# A nanobody on the helical face of a Massilia monooxygenase

A helix-borne tryptophan, set among aliphatic residues and followed by an aspartate, marked this site on an antibiotic biosynthesis monooxygenase from Massilia. The binder was a nanobody, numbered here sequentially rather than by an antibody scheme. All structures and binding changes were computed, not observed.

Target sequence, possibly a single domain: MTGTAFIITFTTRPEAASDFRAMLENLKRDLPAVAGCRGVSIFRAKDDPAVFTLVEQWDSEQAHKAHIDRLTGSGGWDAIAACLLEPPSGRYVSQL

Starting nanobody: QVQLQESGGGLVQAGGSLRLSCAASGSISKLLPMDWDRQAPGKQRELVATILRDGSTIYADSVKGRFTISRDNAKNTVYLQMNSLKPEDTAVYYCNAKVRAGPASFEQYWGQGTQVTVSS

Modelled complex:
Amino acid sequence: MTGTAFIITFTTRPEAASDFRAMLENLKRDLPAVAGCRGVSIFRAKDDPAVFTLVEQWDSEQAHKAHIDRLTGSGGWDAIAACLLEPPSGRYVSQL
Amino acid sequence: QVQLQESGGGLVQAGGSLRLSCAASGSISKLLPMDWDRQAPGKQRELVATILRDGSTIYADSVKGRFTISRDNAKNTVYLQMNSLKPEDTAVYYCNAKVRAGPASFEQYWGQGTQVTVSS
């Protein structure tokens, strides 16, 4: 079964960085239990405490999109977006 | 595809009150998450208050207890009630809406802003 990775970078409002980090710690614990998720690695930029990058491993793009749809429907995406200074940048990637 | 129009700004004495309105129109859902931000001269734009789709609210510490964000879904309008105004509240106030644009992304729409000036 060919998997995929999703890399996404979030830039928070400076005042939201601590709350966002707490959200990401919960996500790190919870995301691997989501259907189709194989794992997640979470990084904070060394030069900017408001910038966070996630590398997520998924069974497929469809599994990831289904997760995002559920997150949106539950209001979880709204809570994430409220912390952000700008739209996040994300893309599906293949390991070389 | 979304237009936001702020109104209700003006000049007020310290200790006074103002109510800002942000009317949304265009291709929108009436349940959009909406923010009020402000920007004082020479400073970065900062969050003042947010109202989420479920009605929950978030406030900056500097305004908590003095400002109240609320929404009238029938009018697609968000309000910011500002009480006990201080000279430090002087800024251009902007409303912002975030609309989901794709997997893990959104577009932001901003109003043109309304000036609030608090004199001592």

Initially, the binder's Asp35 and Asp37 formed salt bridges with target Arg13, and its Phe106 lay across Ala81 and the loop from Leu84 to Pro88. Each design was made from the reference, the best design so far, and compared with it.

## CDR3 at the loop and the aromatic residues

The design p.Gln108His replaced a binder glutamine that hydrogen-bonded to the backbone of target Leu85. Predicted affinity fell sharply, and the design could not be placed reliably on the target. The shorter, stiffer histidine may have been unable to reach that backbone.

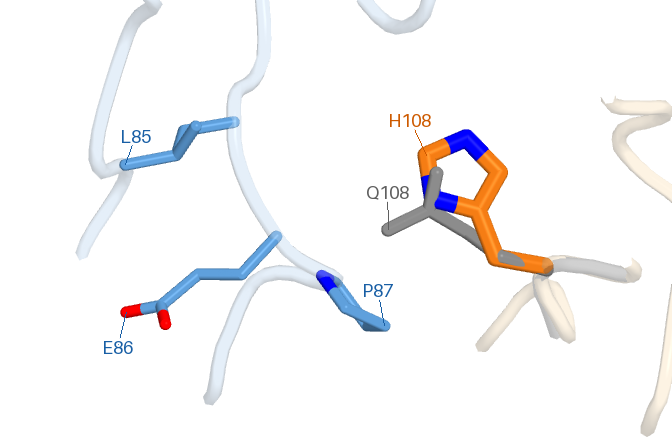
The p.Gln108His variant laid onto the earlier pose near Leu85, Glu86 and Pro87, with the old side chain gray, the new one orange and target residues blue. Here and below, any dashes link polar atoms that lie close in one sampled model; a bond that most other predictions lack is treated as absent in the text.

In p.Ala104Leu, the binder's alanine had rested against target Phe6 and Trp77. The calculation strongly favored the substitution, and this design became the reference. Leucine kept those partners and reached Ile68, probably filling hydrophobic space that a methyl group had left empty. Elsewhere, binder Arg100 lost its salt bridge to target Asp69.

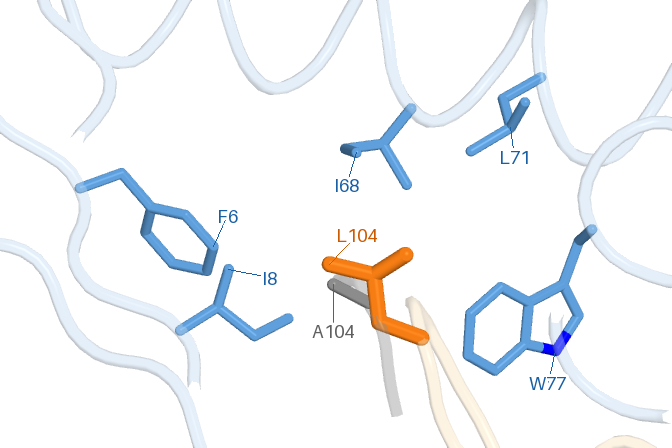
The p.Ala104Leu substitution with Phe6, Ile8, Ile68, Leu71 and Trp77.

## CDR1 and CDR2 along the helix

Binder Arg53, in CDR2, formed a salt bridge with target Asp78, and p.Arg53Ile was computed to be unfavorable. Isoleucine still touched the aspartate but offered no opposing charge, the likely cost.

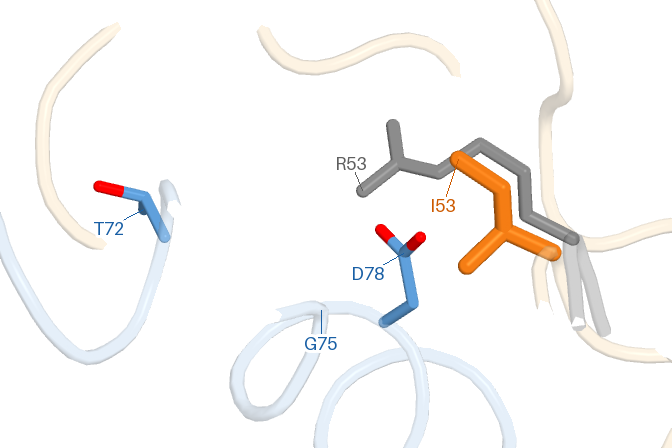
The p.Arg53Ile substitution with Thr72, Gly75 and Asp78.

In CDR1, p.Pro33Leu exchanged a proline that lay against target Ala82. Predicted affinity rose, and the substitution joined Leu104 in the reference. Leucine covered Ala81 as well as Ala82, presumably burying more of the shallow nonpolar surface that these alanines presented.

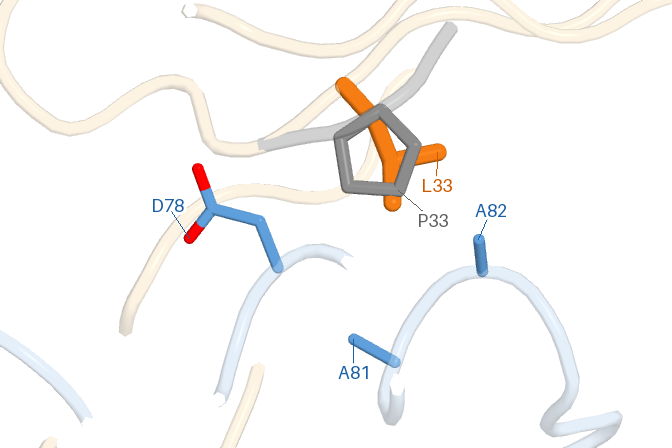
The p.Pro33Leu substitution with Asp78, Ala81 and Ala82.

With p.Arg53Ser, a small polar residue replaced the arginine paired with target Asp78. The calculation disfavored it. Serine hydrogen-bonded to the aspartate, but a neutral hydroxyl apparently could not stand in for the ion pair.

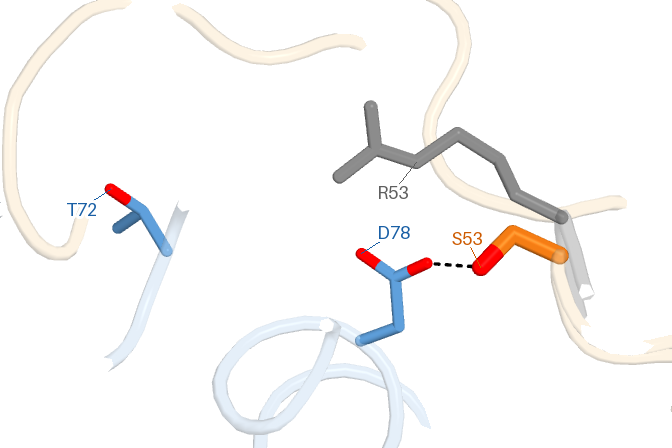
The p.Arg53Ser substitution with Thr72 and Asp78.

The design p.Met34Val altered a CDR1 methionine that had no persistent contact with the target. Predicted affinity was essentially unchanged, and methionine stayed. Valine made no lasting contact either, so this side chain probably lay outside the interface.

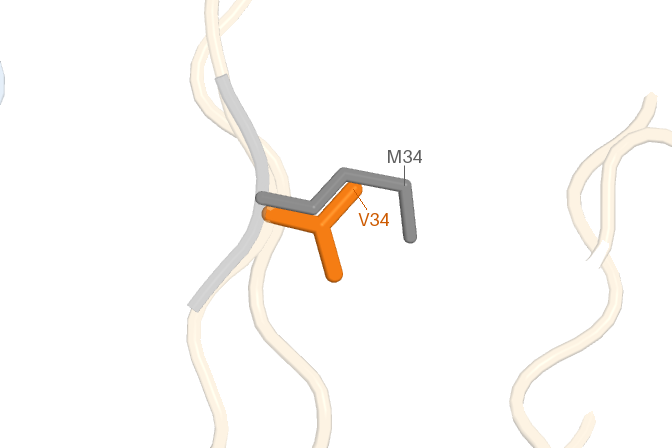
The p.Met34Val substitution, with no target residue close enough to draw.

Next, p.Arg53Tyr put an aromatic ring in place of the arginine bridging to target Asp78. Predicted affinity fell. Tyrosine only grazed the aspartate, which paired with binder Arg100 instead. Aliphatic, polar and aromatic replacements had now all fallen short, suggesting a need for positive charge at position 53 itself.

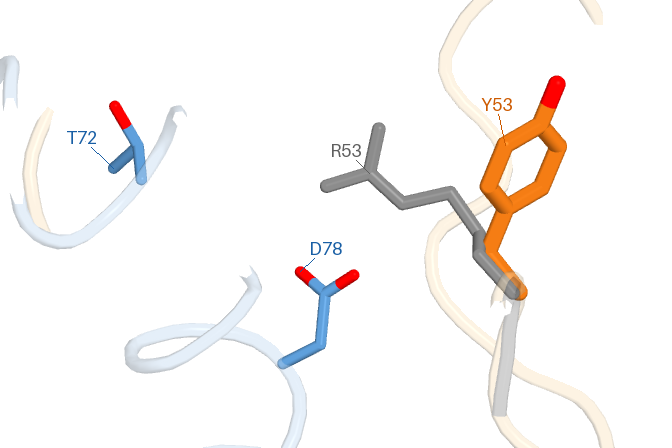
The p.Arg53Tyr substitution with Thr72 and Asp78.

## Around the target's Ala81

Binder Lys98, in CDR3, lay against target Ala81 and hydrogen-bonded to the backbone at Ala81 and Leu84, though it sat near the like charge of Arg13. Shortening it with p.Lys98Ser was computed to be highly unfavorable. No dependable binding arrangement emerged; serine was probably too short to supply those bonds.

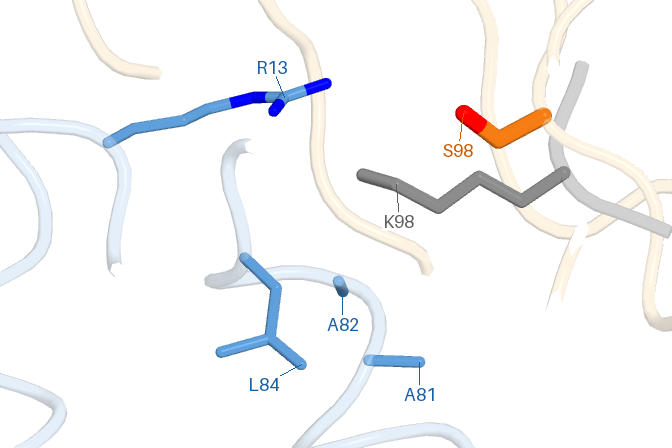
The p.Lys98Ser substitution with Arg13, Ala81, Ala82 and Leu84.

The design p.Leu33Phe enlarged the binder side chain covering target Ala81 and Ala82. It was strongly disfavored by the calculation. Phenylalanine added contact with Asp78, but binder Lys98 lost its backbone hydrogen bonds, as though the ring had crowded it out of position.

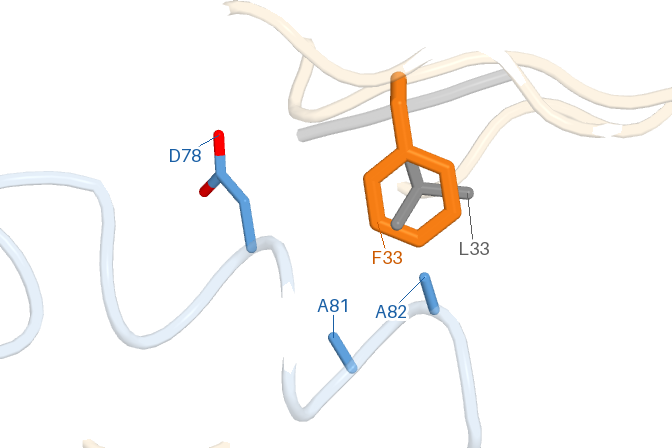
The p.Leu33Phe substitution with Asp78, Ala81 and Ala82.

In p.Lys98Met, an uncharged chain of similar length replaced the lysine bonded to the target backbone at Ala81 and Leu84. Predicted affinity fell steeply, and the pose was again uncertain. Taken with serine, this suggested that length alone was insufficient. An ammonium group can satisfy free carbonyls at the end of a helix, and that seemingly outweighed any repulsion from Arg13.

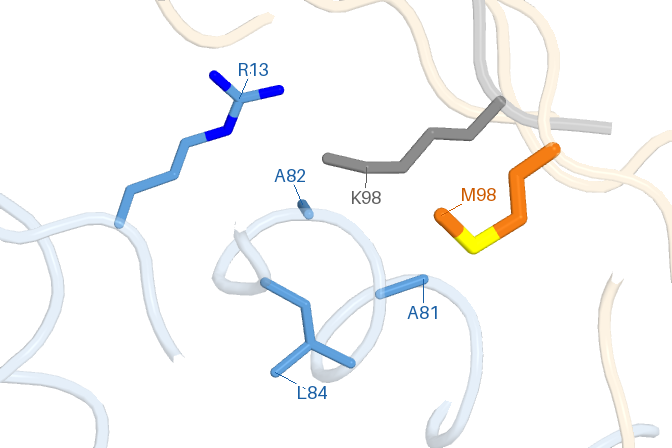
The p.Lys98Met substitution with Arg13, Ala81, Ala82 and Leu84.

## CDR3 and CDR1 around the target's Trp77

The substitution p.Leu104Gly removed the binder side chain nestled among target Phe6, Ile68 and Trp77. This was computed to be unfavorable. Glycine merely brushed Ile8, Ile68, Trp77 and Pro88, and binder Phe106 lost contact with Trp77. The hydrophobic pocket was probably left underfilled.

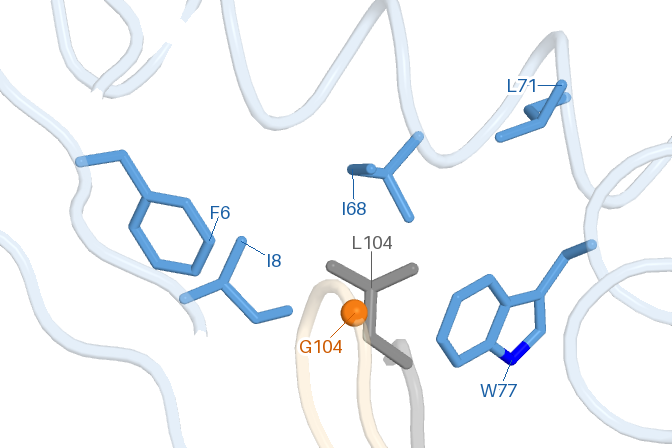
The p.Leu104Gly substitution with Phe6, Ile8, Ile68, Leu71 and Trp77.

Binder Arg100 had no consistent target partner in the reference when p.Arg100Leu was tried. The calculation favored this design, which became the reference, now carrying Leu33, Leu100 and Leu104. The new leucine settled against target Thr72, plausibly trading a mobile, largely unpaired charge for useful nonpolar contact.

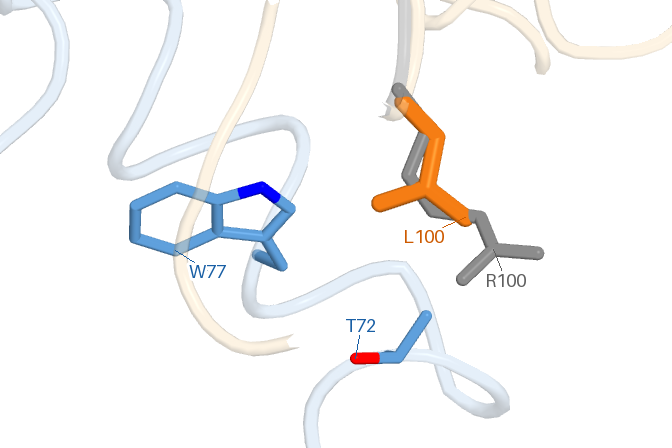
The p.Arg100Leu substitution with Thr72 and Trp77.

With p.Leu33Tyr, a phenolic ring replaced the binder leucine over target Ala81 and Ala82. There was a large fall in predicted affinity. Tyrosine kept both contacts and hydrogen-bonded to the Ala81 backbone, yet binder Lys98 lost its bonds to Ala81 and Leu84. The same loss with phenylalanine pointed to ring bulk as the cause.

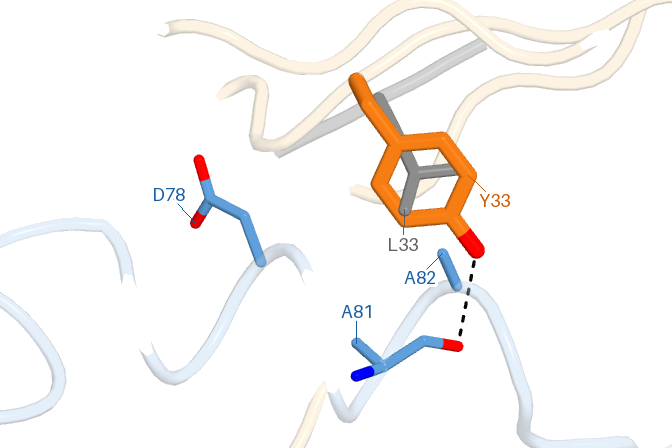
The p.Leu33Tyr substitution with Asp78, Ala81 and Ala82.

Binder Leu104 by now touched target Phe6, Ile8, Ile68 and Trp77, and p.Leu104Tyr was disfavored by the calculation. Tyrosine retained all these partners and extended to His64 and Leu71, so the contacts alone did not explain the result. Its ring may have fitted too tightly, or its hydroxyl may have been costly to bury.

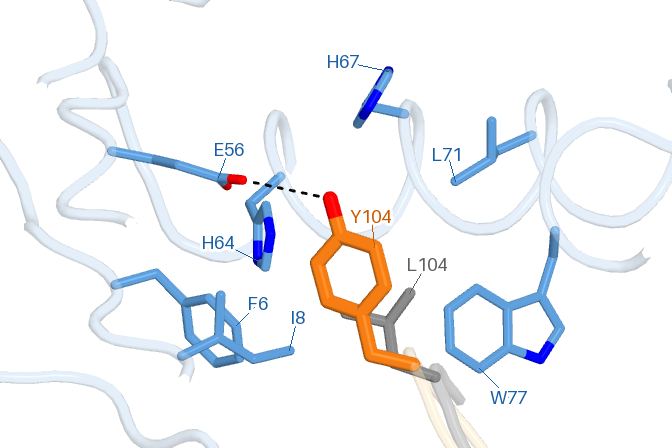
The p.Leu104Tyr substitution with Phe6, Ile8, Glu56, His64, His67, Leu71 and Trp77.

The design p.Leu32Pro changed a CDR1 leucine lying against target Trp77 and Asp78. Predicted affinity dropped. Proline held no lasting contact, while binder Leu100 shifted from Thr72 to Trp77. Lost side-chain contact, perhaps with an altered loop shape, was the likely cause.

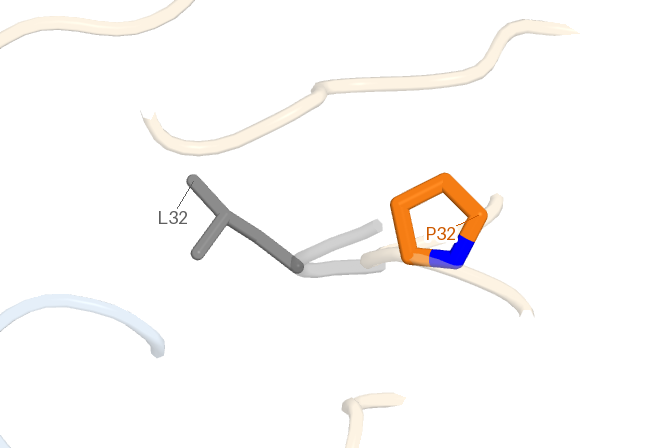
The p.Leu32Pro substitution, with the old binder laid onto the new pose and no target residue close enough to draw.

## CDR2 near the target's Ala82

Binder Ile58 only skimmed target Ala82, and p.Ile58Asn was computed to be about neutral, so isoleucine stayed. Asparagine found no regular partner, suggesting that this peripheral contact had contributed little.

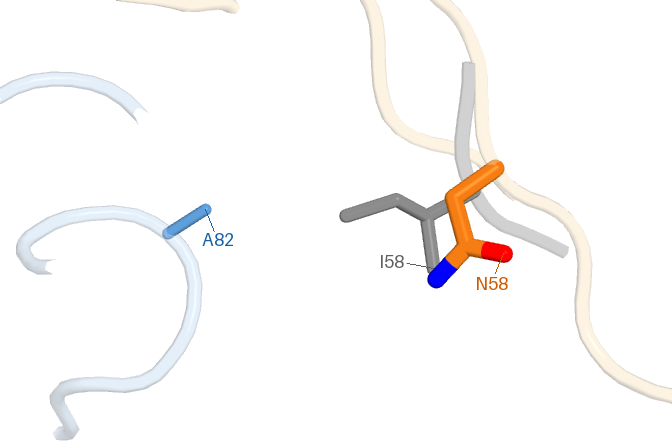
The p.Ile58Asn substitution with Ala82.

## What this target wanted

The best design was p.Pro33Leu/p.Arg100Leu/p.Ala104Leu. Its predicted affinity was far above that of the starting nanobody, and its interface was modelled with confidence.

Final nanobody: QVQLQESGGGLVQAGGSLRLSCAASGSISKLLLMDWDRQAPGKQRELVATILRDGSTIYADSVKGRFTISRDNAKNTVYLQMNSLKPEDTAVYYCNAKVLAGPLSFEQYWGQGTQVTVSS

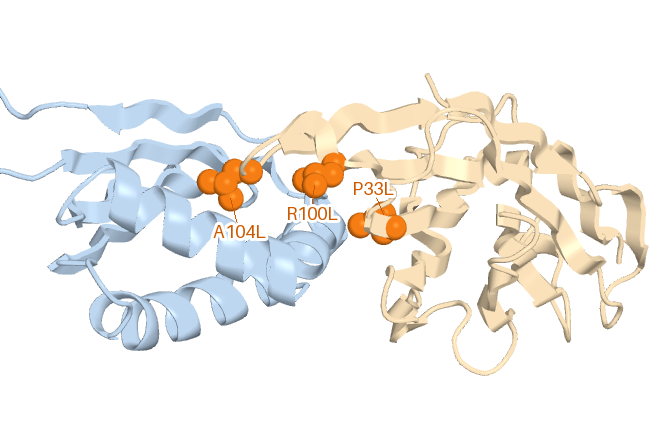
The final complex, with the target pale blue, the binder pale orange and side chains that differ from the start as orange spheres.

The predictions favored medium-sized aliphatic side chains on the target's nonpolar surfaces. Leucine suited binder position 104 among Phe6, Ile8, Ile68 and Trp77, position 33 over Ala81 and Ala82, position 100 against Thr72, and position 32 beside Trp77 and Asp78.

They also favored keeping specific polar partners: binder Arg53 for Asp78, Lys98 for the backbone at Ala81 and Leu84, and Gln108 for the Leu85 backbone. The binder's Asp35 and Asp37 still paired with Arg13, and its Phe106 spanned Trp77 and the adjoining loop, but their importance went untested. Positions 34 and 58 tolerated the substitutions tried.

The calculation disfavored uncharged residues at binder positions 53 and 98, histidine at 108, proline at 32, and either very small residues or tyrosine at 104. Aromatic rings at 33 were also to be avoided: their extra contacts came with the loss of Lys98's hydrogen bonds and a large predicted cost.